# Mutating a nanobody against an SRPBCC domain protein

The target is an SRPBCC domain-containing protein from Paenibacillaceae, possibly one domain of a longer chain.

Target sequence: MKLKPLRPQKSDAELIVTRTLDAPRELVFEVFTQSEHLLQWWGPQGYEMDVARFEPQPEGVFLYSQKSPEGQLMWGKFVYEEIAKPDRLVYRNSFSDAEGHAIRAPFNVNWPLEIRNVYTFEAKDGKTFMTLRGVPIDPTKKERKTFEAAIEMVKGGFAGTLGQLEEYLSKLAKK

Starting nanobody (113 residues): QVQLQESGGGLVQAGGSLRLSCAASGNTSSTARLGWYRQAPGKEREFVAAIYRSRSTEYADSVKGRFTISRDNAKNTVYLQMNSLKPEDTAVYYCASGRLRYWGQGTQVTVSS

Predicted starting complex, target first:
């Protein structure tokens, strides 16, 4: 039996996440672009996180570690492409070694090496409407299929991270 | 888990200098960023300075030009050189790491006029 695509490829390999965040856009942008803030919300719930390099400007690197409750250590990296305060943030992310060299994902070697993430932030009624678009960079066929098959799982995992963001923003709003 | 030990606090005249140390032991994956914070009586704890394994630095505006943070990666130790001290720098100084979950016991700095 032969599987047939339902329609031509249209960049279905995009991760799209939207959220209305209960904070002013300027605060939201700071929370995405300062290490003191990122340390509070970035990453899976329950993980320890640290920052080895933080250069929030075009071509700058954010190199971070994440450690599971079981002690498993991994590294991740952003390379910033655009930081347009207060409404647009673009970076390429990858898994990394401790020195900042991109490596294949530990859970699947066919995961795309790099993903471009584009955030936009729109001010609405004292709140912020955030849109994230994540797309693989120059994926092989296998990498595209792996990304597509995992989109819902990745959205689910990222929803947990966004929950931490929402909780953190509510603490900042209380002052 | 990481353990942080501050030292070097004391009493100093306004205009003087002190050098604080923070020795980190245990989980090195939680010490890539180390920061100094301070808390004066009746005030909230505030950020002072941070340093990364890359040795790039960040400073609060109130201390820029007077304080210098540095680190010895081999010793996993961070230093805060405090020059031109003012009475308003009087506080307990804390070292912190991780998601700001790991804190030392603090070291008192008192600047007399």
């Amino acid at each position: 039996m032969k599987l047939k695509p339902l329609r031509p490829q249209k960049s279905d390999a995009e991760l799209i996440v939207t959220r209305t965040l209960d904070a002013p856009r300027e605060l939201v942008f700071e929370v995405f672009t300062q290490s003191e803030h990122l340390l509070q919300w970035w990453g899976p719930q329950g993980y320890e996180m640290d920052v080895a390099r933080f250069e929030p400007q075009p071509e700058g690197v954010f190199l971070y570690s994440q450690k599971s409750p079981e002690g498993q250590l991994m590294w991740g990296k952003f390379v910033y492409e655009e930081i347009a305060k207060p409404d647009r943030l673009v970076y390429r992310n990858s898994f990394s070694d401790a020195e900042g060299h991109a490596i294949r994902a530990p859970f699947n070697v066919n995961w795309p090496l790099e993903i471009r993430n584009v955030y936009t932030f729109e001010a609405k009624d004292g709140k912020t409407f955030m849109t994230l678009r994540g797309v693989p960079i120059d994926p092989t066929k296998k990498e595209r299929k792996t990304f597509e098959a995992a989109i819902e799982m990745v959205k689910g995992g990222f929803a947990g991270t966004l929950g931490q963001l929402e909780e953190y923003l509510s603490k900042l709003a209380k002052k | 888990q990481v353990q942080l030990q501050e030292s070097g606090g004391g009493l100093v005249q306004a205009g003087g200098s002190l050098r604080l140390s923070c020795a980190a032991s245990g989980n090195t994956s939680s010490t890539a960023r180390l920061g100094w914070y301070r808390q004066a009586p009746g005030k909230e704890r505030e950020f002072v300075a941070a340093i990364y394994r890359s040795r790039s630095t960040e400073y609060a505006d109130s201390v820029k030009g007077r304080f210098t943070i540095s680190r010895d990666n081999a010793k996993n130790t961070v230093y805060l050189q405090m020059n031109s001290l003012k009475p308003e720098d009087t506080a307990v100084y804390y070292c912190a790491s991780g998601r700001l979950r790991y804190w030392g016991q603090g070291t008192q700095v008192t600047v007399s006029s």

The site spans a helix (target Ser35, Glu36, Leu39 and Gln40), a strand (Glu48 to Phe54) and the loop residues Gln34 and Pro56. Numbering is sequential along each chain and follows no antibody scheme. All structures and effects here came from computation, not from experiment.

## Step 1: N27R/R99V/R101Y

Predicted engagement of the target by the N27R/R99V/R101Y variant waned sharply, leaving no reliable pose. In the binder's CDR1, Asn27 had only grazed target Lys67, and in CDR3, Arg101 had no lasting contact. Binder Arg99 had lain against target Leu39 and Met49 and hydrogen-bonded to the backbone of Leu39, Trp42 and Tyr47. Valine cannot make those side-chain bonds, but any of the mutations could have been responsible.

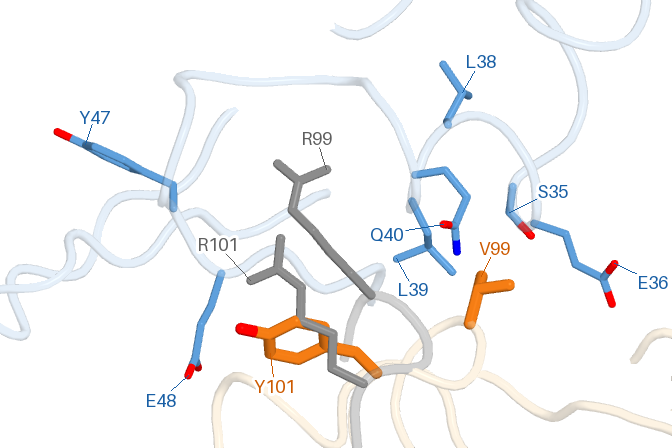
R99V and R101Y overlaid on the earlier pose near target Leu39, Gln40 and Glu48, with old side chains gray, new ones orange and target residues blue. Only one of the repeated predictions is pictured each time, with dashes for its possible hydrogen bonds; the text follows the consensus of the predictions, so the two can differ.

## Step 2: R101Q

In the R101Q variant, predicted recognition was far poorer than in the starting design. No dependable pose emerged, which the contacts don't explain, since binder Arg101 had no regular partner. Its positive charge may have helped near the acidic target Glu48.

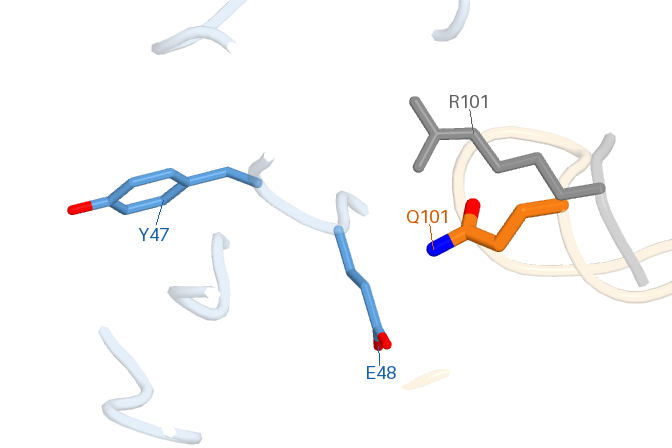
R101Q beside target Tyr47 and Glu48.

## Step 3: Y52F/R101K/Y102H

With Y52F/R101K/Y102H in place, the target was predicted to be engaged better than by the starting design. In CDR2, binder Phe52 gave up the tyrosine's hydrogen bond to target Ser35, but still nestled against Ser35, Val51, Ala52 and Phe54 and added Arg53. A plain aromatic ring plausibly suits this largely nonpolar patch.

Binder Lys101 kept the positive charge and brushed target Glu48, while binder His102 and Ser30 no longer hydrogen-bonded to that glutamate. Binder Ser54 and Ser56 gained bonds to the target backbone. The mutations were carried forward together, their separate contributions unresolved.

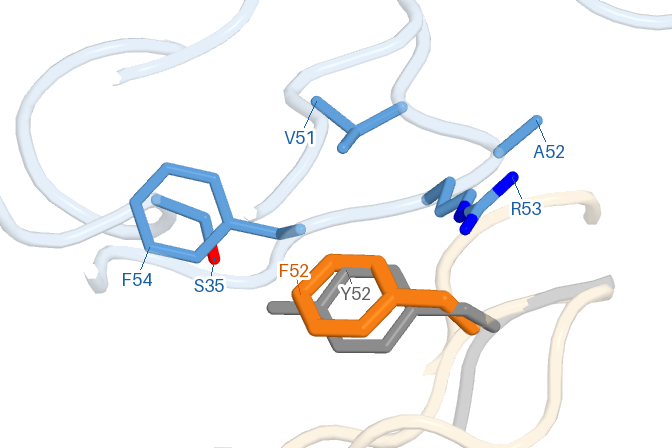
Y52F among target Ser35, Val51, Ala52, Arg53 and Phe54.

## Step 4: S29P/R53K/G98D

Let's talk about S29P/R53K/G98D, which hurt predicted binding badly compared with the best design so far. Binder Ser29 had skimmed target Asp50 and Lys67, and binder Gly98 had skimmed Leu39 and Met49. Binder Arg53 had paired backbones with target Ala52 and bonded to the backbone of target Ala98. No credible pose remained. Proline's rigidity, lysine's shorter reach or an aspartate near the acidic strand could each have contributed.

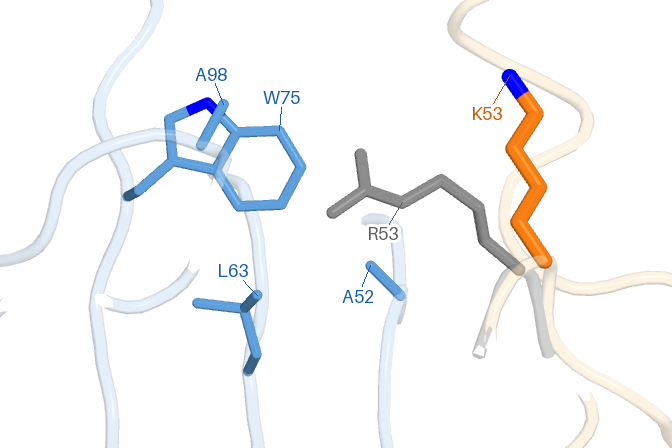
R53K overlaid on the earlier pose, with target Ala52, Leu63, Trp75 and Ala98.

## Step 5: S30W/A32L/R99W

S30W/A32L/R99W, in the binder's CDR1 and CDR3, greatly weakened predicted binding, and the model could not place the nanobody with confidence. Binder Ser30 and Ala32 had sat by target Asp50, with Ala32 also touching target Ala52. Binder Arg99 had bonded to the backbone of target Leu39 and Trp42. Every replacement was bulkier, so crowding is a reasonable guess.

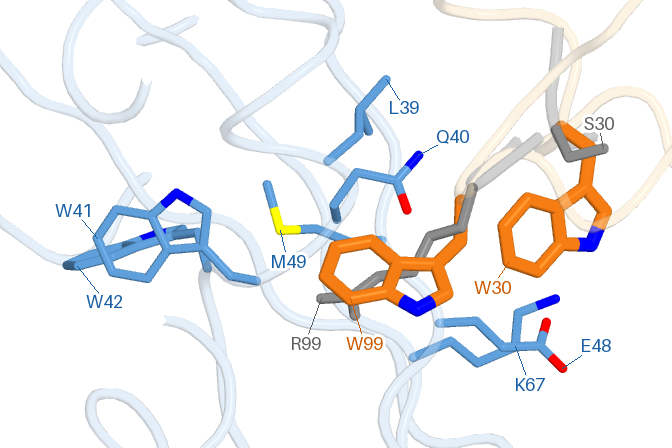
R99W and S30W, with target Leu39, Trp42, Met49 and Lys67.

## Step 6: S30R/F52M/E58V

The predicted binding call for S30R/F52M/E58V was a large loss, with no trustworthy pose. Binder Ser30 had only slight contact with target Asp50, but binder Phe52 had covered the Val51/Phe54 patch, and CDR2's Glu58 had hydrogen-bonded to both the side chain and backbone of target Ser35. Methionine lacks the flat ring and valine lacks the carboxylate, so there was more than one suspect.

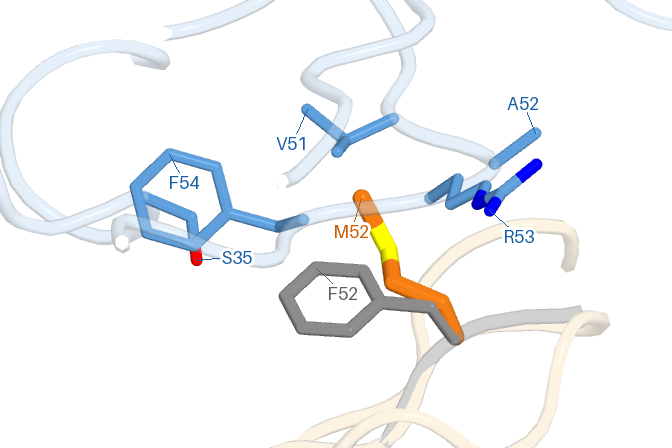
F52M overlaid on the earlier pose, with target Ser35, Val51 and Phe54.

## Step 7: S56Y/K101R

Predicted engagement by the S56Y/K101R variant intensified relative to the best design so far. In CDR2, binder Ser56 had hydrogen-bonded to the backbone of target Phe54. Tyr56 instead rested against Phe54 and Pro56, both natural partners for an aromatic ring. The restored binder Arg101 held no consistent contact, where lysine had brushed target Glu48.

Target Glu36 also gained a salt bridge from binder Arg33 and a hydrogen bond from framework Tyr37, while binder Thr31 and Ala32 lost their backbone bonds to target Asp50. The new ring contact is a likely contributor, though it was not isolated. Both mutations were kept.

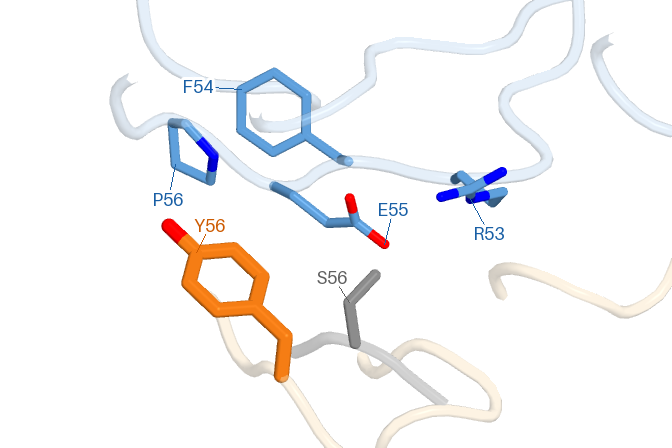
S56Y beside target Phe54 and Pro56.

## Step 8: S30L/F52Y

In the S30L/F52Y variant, modelled recognition was much poorer than in the best design so far. Binder Leu30 lost the serine's faint contact with target Asp50. Binder Tyr52 kept the ring's contacts with target Ser35, Val51 and Phe54 and regained the hydrogen bond to Ser35. These small differences don't account for so large a drop.

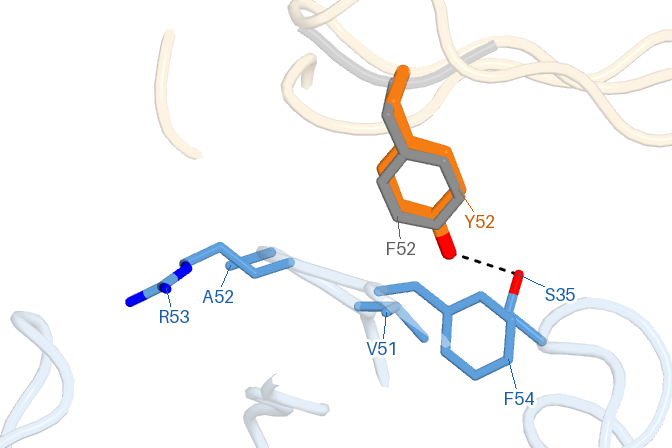
F52Y with target Ser35, Val51 and Phe54.

## Step 9: Y56W

With Y56W in place, the target was predicted to be engaged worse than by the best design so far. Binder Trp56 still touched target Pro56 but lost Phe54. Elsewhere, binder Arg33 picked up target Leu39, and binder Arg99 lost its bond to the backbone of target Trp42. The larger indole apparently could not settle against Phe54 and Pro56 together as tyrosine had.

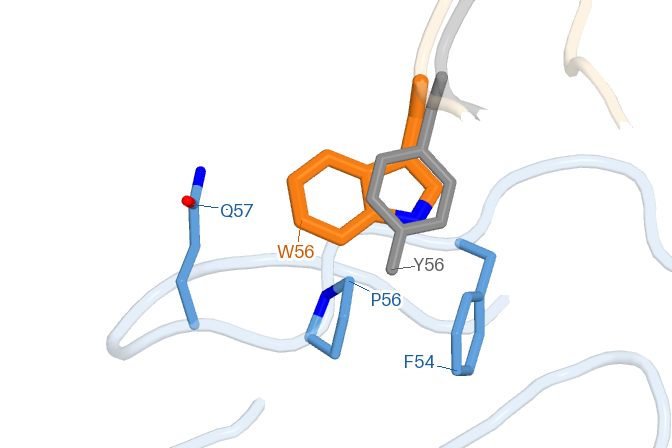
Y56W near target Phe54, Pro56 and Gln57.

## Step 10: F52G/R99L

Next, F52G/R99L: it did heavy damage to predicted binding and gave no convincing pose. Glycine removed the binder ring that had covered target Ser35, Val51 and Phe54, probably leaving a gap. Leucine could not reproduce the side-chain bonds from binder Arg99 to the backbone of target Trp42 and Tyr47. The two effects could not be separated.

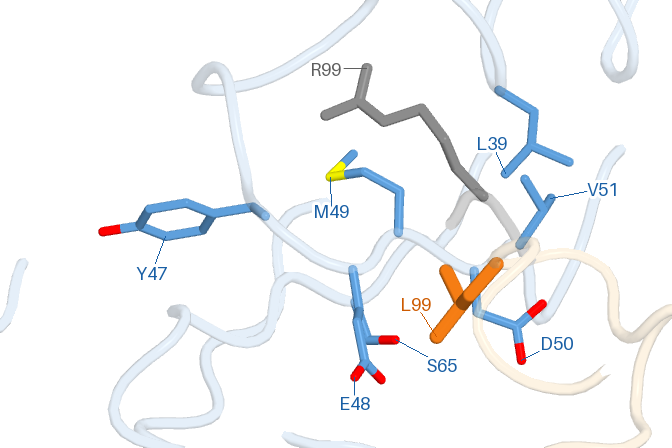
R99L overlaid on the earlier pose, with target Leu39, Tyr47 and Met49.

## Step 11: E58T

E58T, in the binder's CDR2, weakened predicted binding severely and left the pose uncertain. Binder Glu58 had leaned on target Gln34 and hydrogen-bonded to the Ser35 side chain and the backbone of Ser35 and Glu36. Backbone NH groups at the start of a helix are good partners for a carboxylate. Threonine is shorter and neutral, so it probably could not cap the helix that way.

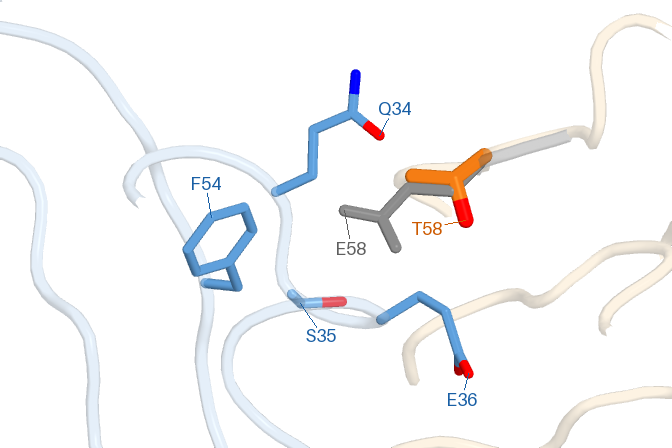
E58T overlaid on the earlier pose, with target Gln34, Ser35 and Glu36.

## Step 12: R33Y

The computed binding call for R33Y was a steep loss, without a reliable pose. In CDR1, binder Arg33 had hydrogen-bonded to target Ser35 and formed a salt bridge with Glu36. Tyrosine has neither the charge nor the flexibility of arginine, which likely explains the result.

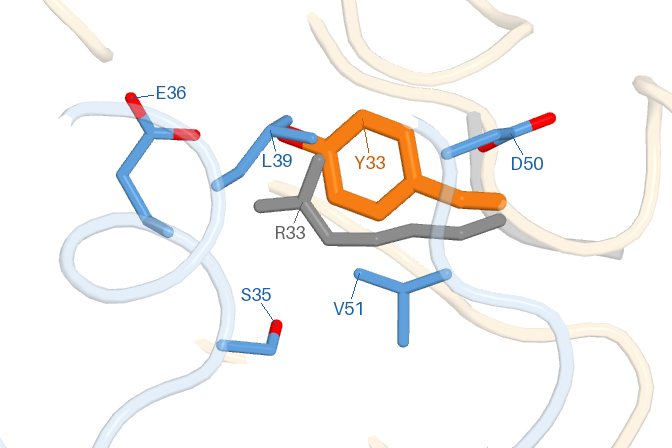
R33Y overlaid on the earlier pose, with target Ser35, Glu36 and Leu39.

## Step 13: F52Y

Predicted engagement by the F52Y variant waned relative to the best design so far. Binder Tyr52 kept the ring contacts and bonded to target Ser35, but the pose shifted. Binder Arg33 lost its own bond to Ser35 while gaining contact with Leu39, and binder Arg99 lost bonds to the backbone of target Trp42 and Met49.

The hydroxyl may have competed with binder Arg33 for the same serine, so an added hydrogen bond need not be a net gain. The drop was milder than in step 8, suggesting that S30L had carried its own cost.

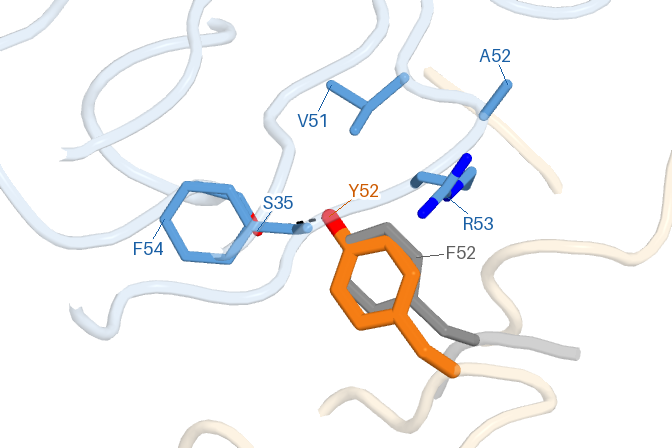
F52Y with target Ser35, Val51, Ala52, Arg53 and Phe54.

## Step 14: S30F/E58R/L100A

In the S30F/E58R/L100A variant, predicted recognition was far poorer than in the best design so far, and no pose could be trusted. Binder Ser30 had only skimmed target Asp50, and CDR3's Leu100 had no persistent contact. Binder Arg58 replaced the helix-capping carboxylate at target Ser35 and Glu36 with a positive charge. Given step 11, that may have been enough, although the other mutations could have contributed.

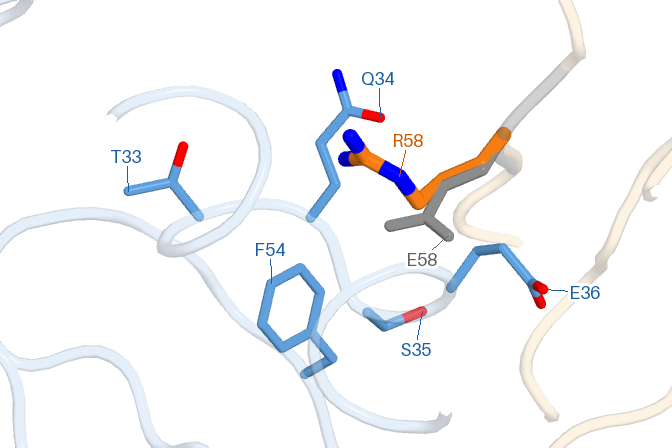
E58R overlaid on the earlier pose, with target Gln34, Ser35 and Glu36.

## Step 15: R99G

With R99G in place, the target was predicted to be engaged far better than by the best design so far. The binder gave up the arginine's contacts with target Leu39, Met49, Trp42 and Tyr47, and Gly99 hydrogen-bonded through its backbone to target Asp50. Binder Arg33 gained contact with target Leu39, and binder Arg101 now bonded to the backbone of target Met49 and formed a salt bridge with Glu48.

Glycine's small size and flexibility probably let CDR3 settle closer to the strand. Valine, tryptophan and leucine would not have offered that freedom, though each had come with other mutations. R99G was carried forward.

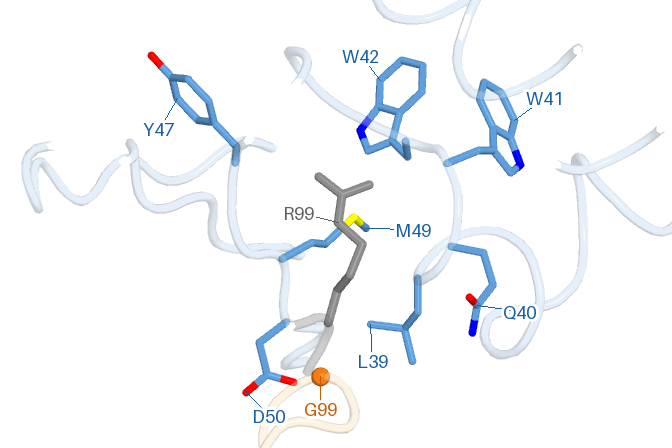
R99G with target Leu39, Trp42, Tyr47, Met49 and Asp50.

## Step 16: G98R/R101S

As for G98R/R101S, it hurt predicted binding greatly, and the nanobody adopted a different pose. Binder Gly98 had lightly touched target Met49 and Asp50, whereas Arg98 only grazed Gln40. Binder Ser101 lost the arginine's hold on target Glu48 and Met49. Added bulk at 98, lost charge at 101, or both could explain it.

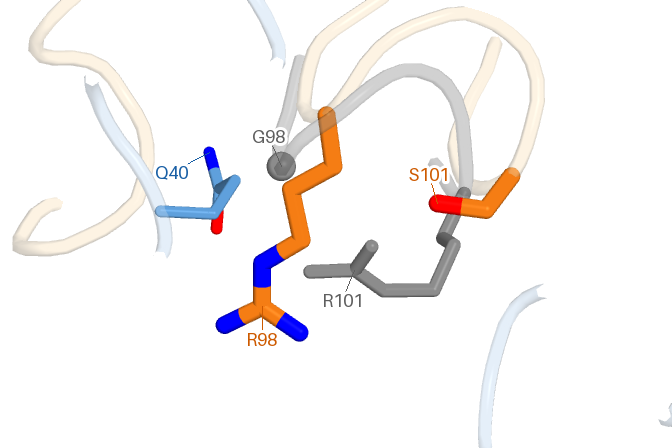
R101S and G98R near target Gln40, with the old binder overlaid on the new pose.

## What this target wants from a binder

The best design overall came from step 15 and carried Y52F/S56Y/R99G/Y102H. It was predicted to bind far better than the start, with a confidently modelled interface.

Final sequence: QVQLQESGGGLVQAGGSLRLSCAASGNTSSTARLGWYRQAPGKEREFVAAIFRSRYTEYADSVKGRFTISRDNAKNTVYLQMNSLKPEDTAVYYCASGGLRHWGQGTQVTVSS

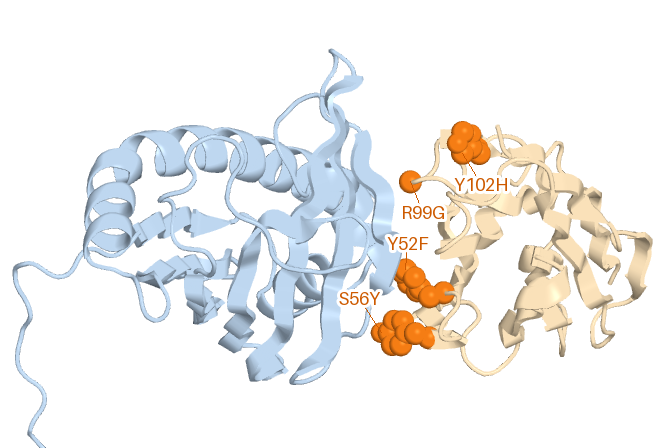
The final complex, with the target pale blue, the binder pale orange and side chains that differ from the start as orange spheres.

At the target helix, the predictions favor binder Glu58 capping the backbone at Ser35 and Glu36, and binder Arg33 pairing with Glu36, supported by framework Tyr37 and Phe47. Over target Val51, Phe54 and Pro56, they favor aromatic rings of the right size: phenylalanine at binder position 52 and tyrosine at 56. Along target Glu48 to Asp50, they favor glycine at binder position 99 and a long, positive side chain at 101.

The predictions argue against replacing binder Arg33 or Glu58, adding a hydroxyl at 52, enlarging 56 to tryptophan or neutralizing 101. Larger residues at binder positions 30, 32 and 98 also look risky, though those were only tried in combinations.